The starting design was a nanobody modelled against an acyl carrier protein from Bacillota, with its CDR3 lying along a helical stretch of the target. Every effect on binding described here, like every structure, came from prediction rather than a laboratory test.

Target sequence: MNFEEKIISIIKNNTEGKNKDVTISTDIRKDLGIDSFDSLMVITALEDEFSIYIPDTDFEGINTVSDIIRLLLEKYPDLGEKSYD

Starting nanobody: QVQLQESGGGLVQAGGSLRLSCAASGILFRDSILAWYRQTPGKQRERIAIIQLDDSTDYVDSVKGRFTISRDDAKNTMYLQMNSLIPEDTAVYYCNLLYMRGRRRKIFWGRGTQVTVSS

Structure prediction before any mutation:
């Protein structure tokens, strides 16, 4: 799968969003109702999948899936060029 | 390496009690947020209880007053006391650990233990 699809998969697997339509425009707080623990689970899953570090402060300004994609590609542009299982 | 092992599951009559345990090796619970999740076939996993680094706890409404999460950092073990069980509590129960020390974070899951509540 591509980078965008992989991000969506991680979010679905680490929130209660598995039965919901998750797209790049999805607001993870308003639409998925994640709490602060869910946010840590998502951050940690992203760090683990991509072998990166994401400061909690960077995630404070994140609302949508597209915000997450932008954040990661700004710091790690090569992530967008890979295939993911 | 890190291993999480649940125990204490099984078959119990409605109204009965079970105590689940989750023991860890290779990682310290004192640096971790701990949770219990459960899953029935065809449904997504739900977090039913959580215990934070400061020992504060929270529960989903369906288990409040019946279930108690606790931890013993000296034994590197967490527990779920389940009282007044009902058939709707039938599920696979999973131990979850979010390790947090400095900038290092890791998620670990147990293999799950089946709880079956007969009517």
């Amino acid at each position: 799968m591509n980078f965008e699809e992989k991000i969506i998969s991680i979010i679905k697997n680490n929130t209660e969003g598995k039965n919901k339509d998750v797209t790049i425009s999805t607001d993870i707080r308003k639409d998925l109702g994640i709490d602060s623990f869910d946010s840590l689970m998502v951050i940690t899953a992203l760090e683990d999948e991509f072998s990166i570090y994401i400061p909690d402060t960077d995630f404070e300004g994140i609302n949508t899936v597209s915000d997450i994609i932008r954040l990661l590609l700004e710091k790690y542009p090569d992530l967008g060029e890979k295939s993911y299982d | 390496q890190v291993q999480l092992q649940e125990s204490g599951g099984g078959l119990v009559q409605a109204g009965g009690s079970l105590r689940l345990s989750c023991a860890a090796s290779g990682i310290l619970f004192r640096d971790s947020i701990l949770a219990w999740y459960r899953q029935t076939p065809g449904k997504q996993r739900e977090r039913i209880a959580i215990i934070q680094l400061d020992d504060s706890t929270d529960y989903v409404d369906s288990v409040k007053g019946r279930f108690t999460i606790s931890r013993d950092d000296a034994k590197n073990t967490m527990y779920l006391q389940m009282n007044s069980l009902i058939p709707e509590d039938t599920a696979v129960y999973y131990c979850n650990l979010l390790y947090m020390r400095g900038r290092r974070r890791k998620i670990f899951w147990g293999r799950g233990t089946q709880v079956t509540v007969s009517s």

Numbering runs sequentially along each chain, not by an antibody scheme. The binder's Ile33 (CDR1), Ile50 (CDR2) and Leu98 (CDR3) gathered around the target's Phe37, while Leu98 and Ile107 covered the neighbouring helix surface. At the edges, the binder's framework Arg47 paired with target Asp35 and Asp38, Arg105 with target Glu47 and Asp56, and Lys106 with target Asp48.

Carrying I50K+L98Y, the first candidate's complex appeared far less stable than the starting one. Lys50 still touched target Phe37, but put a charge beside a nonpolar ring. Tyr98 hydrogen-bonded to target Thr44 yet lost Met41, and the binder's Met100 left target Leu40. The hydrogen bond probably could not repay the lost packing.

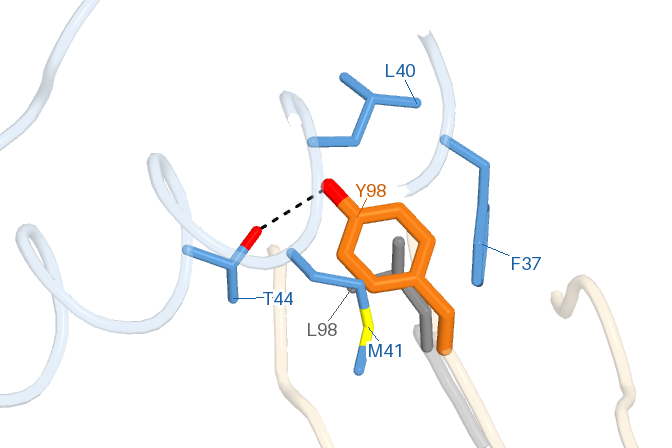
L98Y near target Phe37, Leu40, Met41 and Thr44, with the old side chain gray, the new one orange and target residues blue. These views use one predicted model apiece and draw its polar contacts as dashes; only those that persist from model to model count as bonds in the text.

Predicted affinity for L98M+I107T went down sharply. No reliable pose emerged, so new contacts could not be read. Both original CDR3 residues had covered target Met41 and Thr44, which a flexible methionine and a smaller, polar threonine may have done poorly.

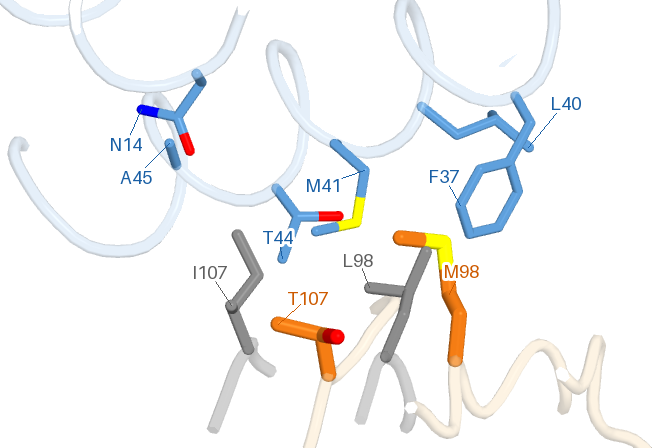
L98M+I107T with target Phe37, Leu40, Met41, Thr44 and Ala45.

With I33V+L98F, the binder was greatly impaired in predicted binding, and the model could not place it confidently. Both positions had touched target Phe37. Shrinking one and enlarging the other kept them hydrophobic, which suggested that shape mattered too.

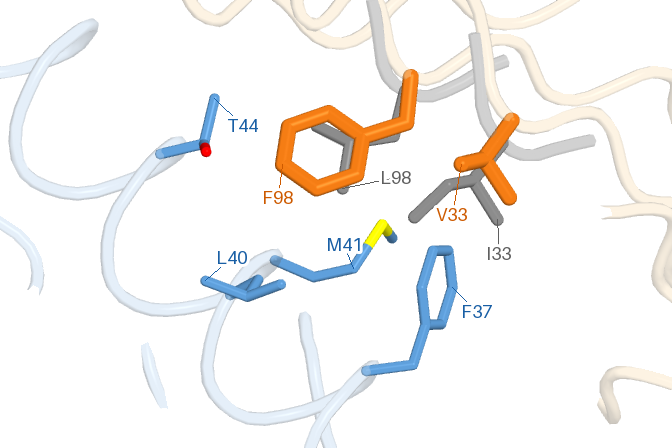
I33V+L98F with target Phe37, Leu40, Met41 and Thr44.

For I50E+R103Y, the predicted direction of binding was downward. The nanobody adopted a different pose: Glu50 traded target Phe37 for Ser66 and Arg70, and CDR3's Tyr103 lay against target Glu81, Lys82 and Ser83 instead of Tyr53. A carboxylate was plausibly unwelcome beside Phe37.

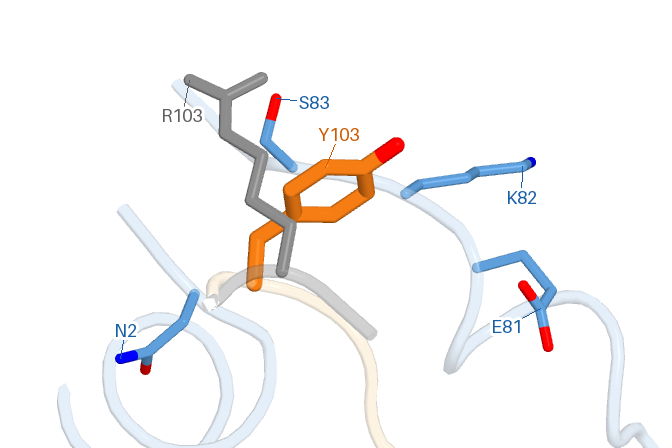
R103Y with target Glu81, Lys82 and Ser83, the old binder laid onto the new pose.

Carrying I33T+I50W+K106E, the complex appeared less stable than with the best design so far, still the original. Trp50 kept contact with target Phe37, but Thr33 only grazed it, and the binder's Leu98 lost both Phe37 and Thr44. Glu106 gave up the salt bridge to target Asp48, as expected for like charges.

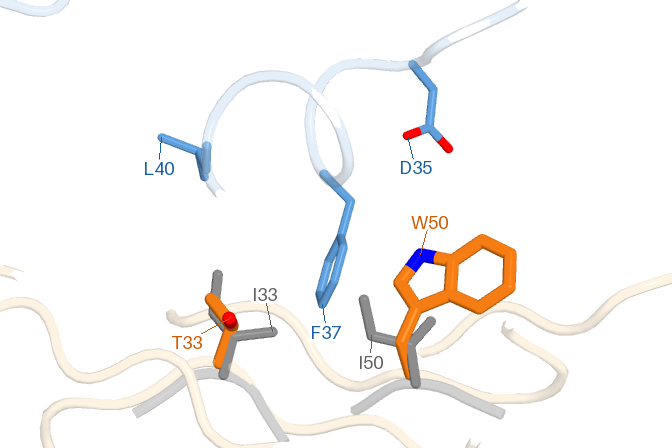
I33T+I50W with target Asp35, Phe37 and Leu40.

Predicted affinity for I33V+I107L fell steeply, and no dependable pose was found. These mutations looked conservative, but valine shortens the reach toward target Phe37, and leucine moves the branch of a side chain that had rested on target Met41, Thr44 and Ala45. Either could have spoiled a close fit.

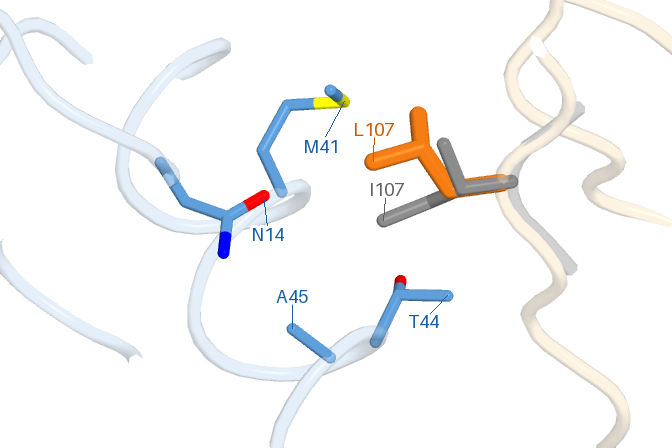
I107L with target Met41, Thr44 and Ala45, the variant laid onto the earlier design's pose.

With L98K+R103A+I107D, modelled binding was severely impaired and the pose was unresolved. Two hydrophobic CDR3 residues became charged, and the side chain that had met target Tyr53 was cut short. Burying charges against the target's largely nonpolar helix face would probably be costly.

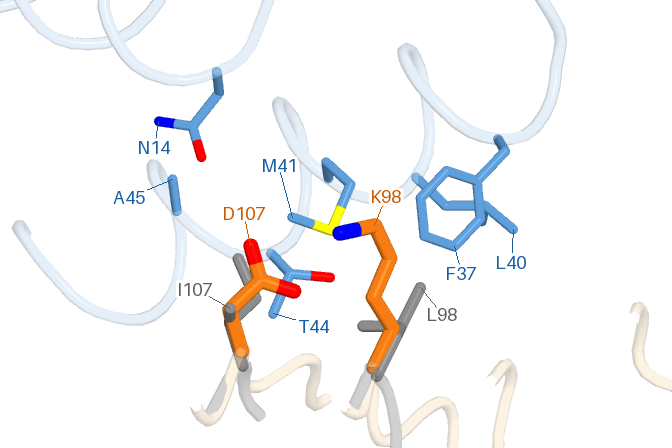
L98K+I107D with target Phe37, Leu40, Met41, Thr44 and Ala45, the variant laid onto the earlier design's pose.

For I33F+I50V+M100R, predicted binding moved upward. Phe33 reached target Leu40 as well as Phe37, and the smaller Val50 stayed on Phe37. In CDR3, Arg100 kept methionine's contact with target Leu40, adding a hydrogen bond to Thr44 and salt bridges to Glu47 and Asp56. Arginine's long stem and charged tip seemed suited to this border between nonpolar and acidic surface, although no mutation was tested alone. This became the best design so far.

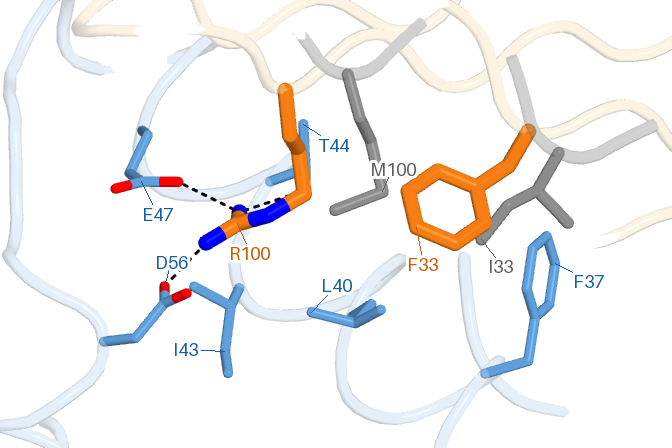
I33F+M100R with target Phe37, Leu40, Thr44, Glu47 and Asp56.

Carrying Q52W+R105S on top of that, the complex appeared more stable. In CDR2, Gln52 had hardly reached target Phe37, whereas Trp52 lay against both Ser36 and Phe37, and the binder's Phe33 came off that ring. Ser105 replaced a salt bridge to target Glu47 with a hydrogen bond, while the binder's Arg100 gained one to the backbone of target Ile54, losing the one to Thr44. Perhaps one arginine was enough for this acidic patch. Both mutations were carried forward.

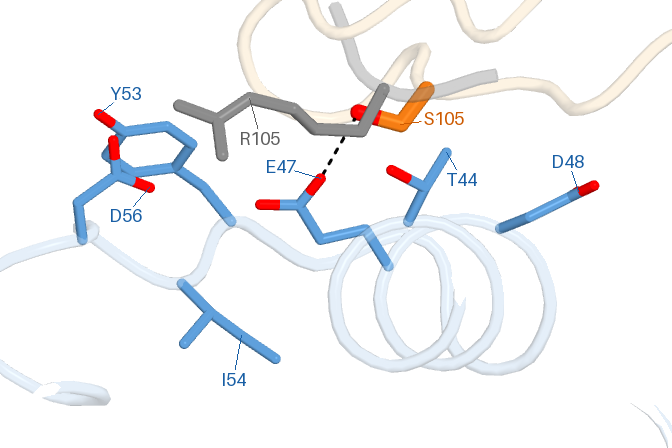
R105S with target Thr44, Glu47, Tyr53, Ile54 and Asp56.

Predicted affinity for R100P+G102A+S105Y dropped far below the best design so far, with no trustworthy pose. Proline removed the charge that had paired with target Glu47 and Asp56, and tyrosine put bulk where serine had bonded to Glu47. Proline and alanine may also have restricted the CDR3 backbone.

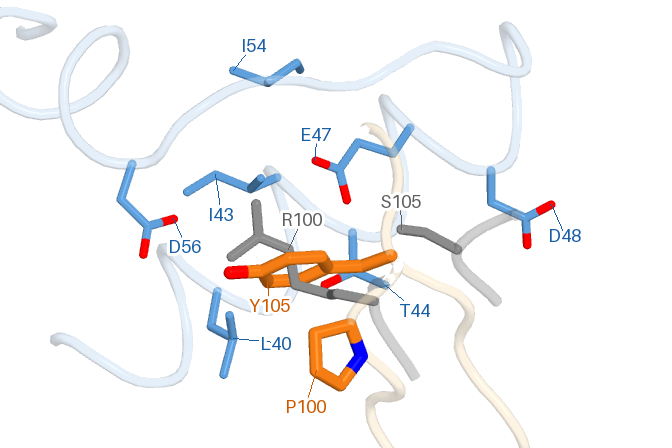
R100P+S105Y with target Thr44, Glu47, Ile54 and Asp56, the variant laid onto the earlier design's pose.

With F29I+R104T, the binder was improved in predicted binding. Neither position, in CDR1 and CDR3 respectively, touched the target steadily before or after. The binder's Leu98 and Arg100 actually lost packing on target Thr44, and Arg100 on Leu40, so the contacts did not explain the gain. This candidate became the best design so far.

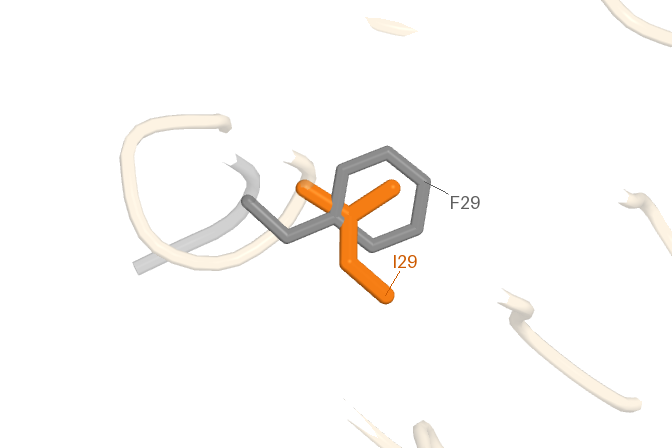
F29I, with no target residue close enough to draw.

For L98P+I107K, the predicted direction was steeply downward, and no convincing pose remained. Proline could hardly replace leucine's reach across target Phe37, Leu40 and Met41, and lysine brought a charge to where isoleucine had covered Met41, Thr44 and Ala45.

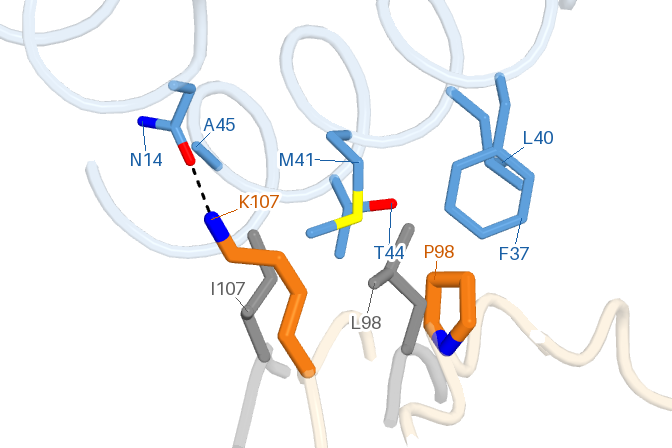
L98P+I107K with target Phe37, Leu40, Met41, Thr44 and Ala45.

Carrying A35S+W52M+L98M, the complex appeared less stable. Met98 kept leucine's contacts and added target Thr44. However, CDR1's Ser35 only brushed the target Phe37 that alanine had packed against, Met52 lost target Ser36, and the binder's Arg100 exchanged its bond to target Ile54 for one to Thr44. A looser enclosure of Phe37 was a plausible cause.

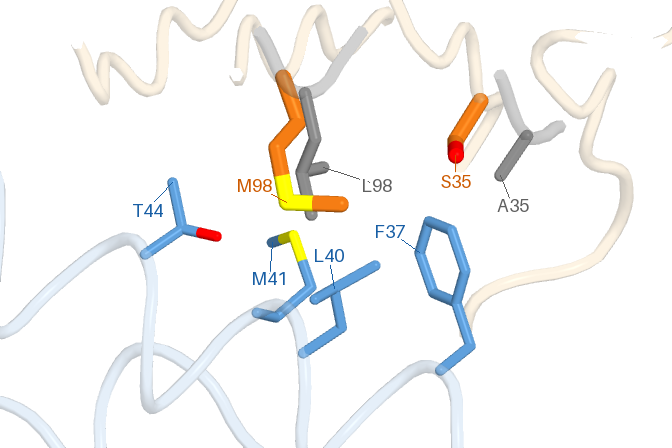
A35S+L98M with target Phe37, Leu40, Met41 and Thr44.

Predicted affinity for S32N+D55G stayed about the same. These CDR1 and CDR2 positions made no steady target contact in either form. Small gains elsewhere, such as the binder's Arg100 touching target Ile43, brought no clear benefit, and the mutations were not kept.

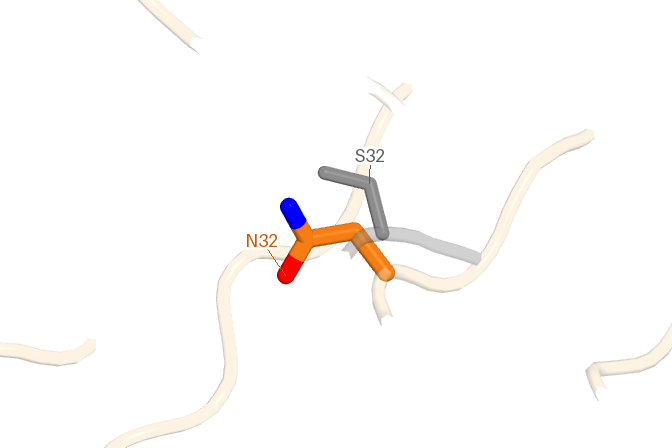
S32N, with no target residue close enough to draw.

With S32N+D55G+Y99F, the binder was essentially unchanged in predicted binding. CDR3's position 99 only skimmed target Thr44 as either tyrosine or phenylalanine, so its hydroxyl seemed dispensable. The binder's Ile107 lost target Met41 without an evident penalty. This set was not kept either.

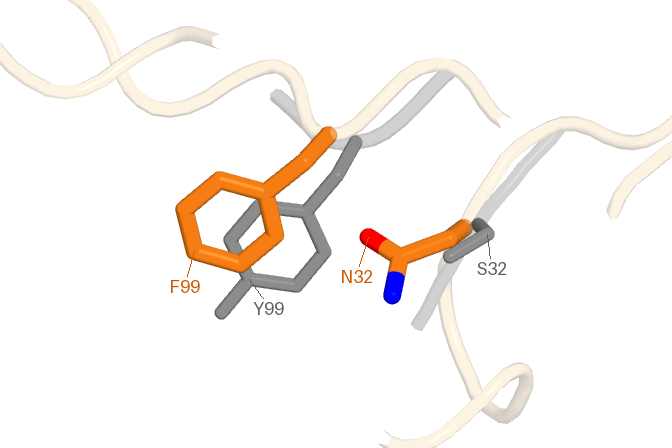
S32N+Y99F, with no target residue close enough to draw.

For S32N+Y99F, predicted binding had no clear direction. Asn32 stayed clear of the target and Phe99 remained marginal. Compared with the previous candidate, restoring the binder's Asp55 made little apparent difference, and the best design so far stood.

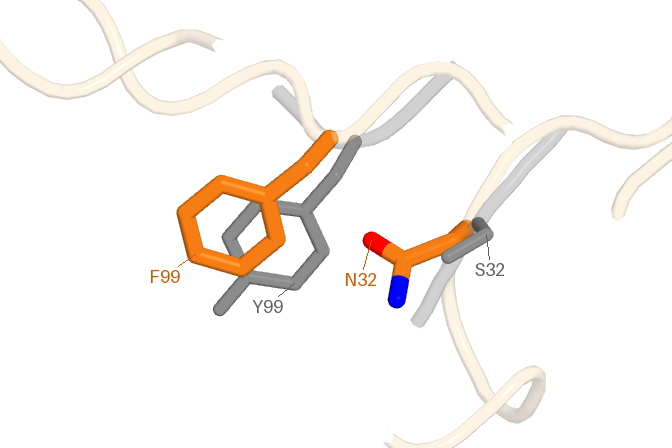
S32N+Y99F, with no target residue near enough to show.

Carrying W52L+R100Y+S105N, the complex appeared far less stable. Leu52 lost target Ser36 and scarcely met Phe37. Tyr100 touched target Leu40 and hydrogen-bonded to Asp56, but the salt bridges and the bond to Ile54 were gone. Asn105 no longer bonded to target Glu47. The nonpolar and acidic regions had both lost partners, which probably explained the size of the drop.

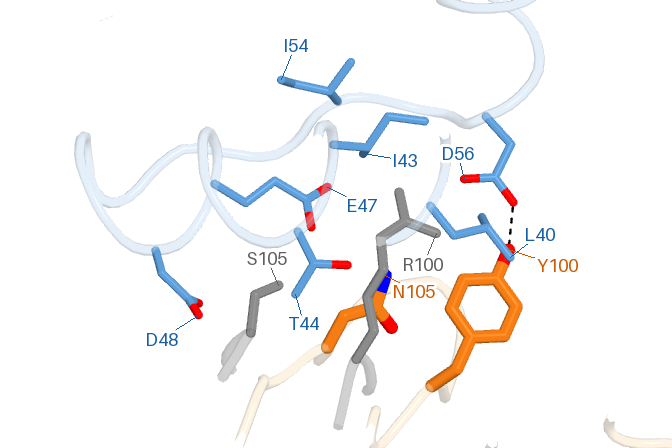
R100Y+S105N with target Leu40, Thr44, Glu47, Ile54 and Asp56.

The best design overall carried F29I+I33F+I50V+Q52W+M100R+R104T+R105S. It had a confidently modelled interface and was predicted to bind far better than the start.

Final nanobody: QVQLQESGGGLVQAGGSLRLSCAASGILIRDSFLAWYRQTPGKQRERIAVIWLDDSTDYVDSVKGRFTISRDDAKNTMYLQMNSLIPEDTAVYYCNLLYRRGRTSKIFWGRGTQVTVSS

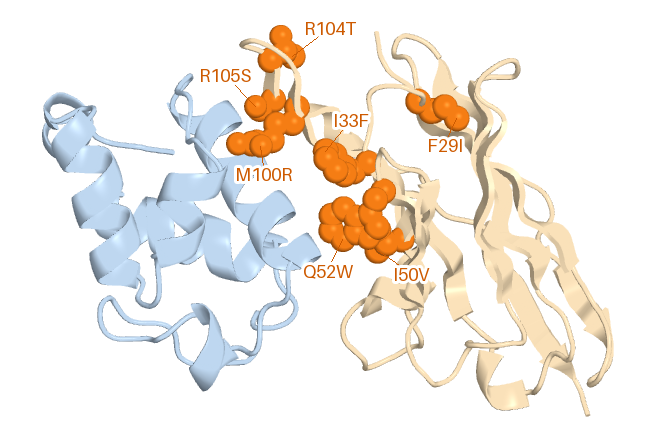
The whole final complex, with the target pale blue, the binder pale orange and side chains that differ from the start as orange spheres.

For this target, the predictions favored a close-fitting hydrophobic cover over Phe37, Leu40, Met41, Thr44 and Ala45. On the binder, that meant small Ala35 and Val50 and broad Trp52 around the target's Phe37, aromatic Phe33 on its Leu40, and Leu98 and Ile107 along its helix. Every candidate that replaced Leu98 or Ile107 fared worse, even with similar side chains, though always alongside other mutations.

Around that core, the predictions favored positive partners for the target's acids: binder Arg47 for Asp35 and Asp38, Arg100 for Glu47 and Asp56, and Lys106 for Asp48, with a small Ser105 hydrogen-bonding to Glu47. They argued against charges at binder positions 50, 98 and 107, an acid at 106, and shrinking 33 or 52, as well as against giving up Arg100 while enlarging Ser105.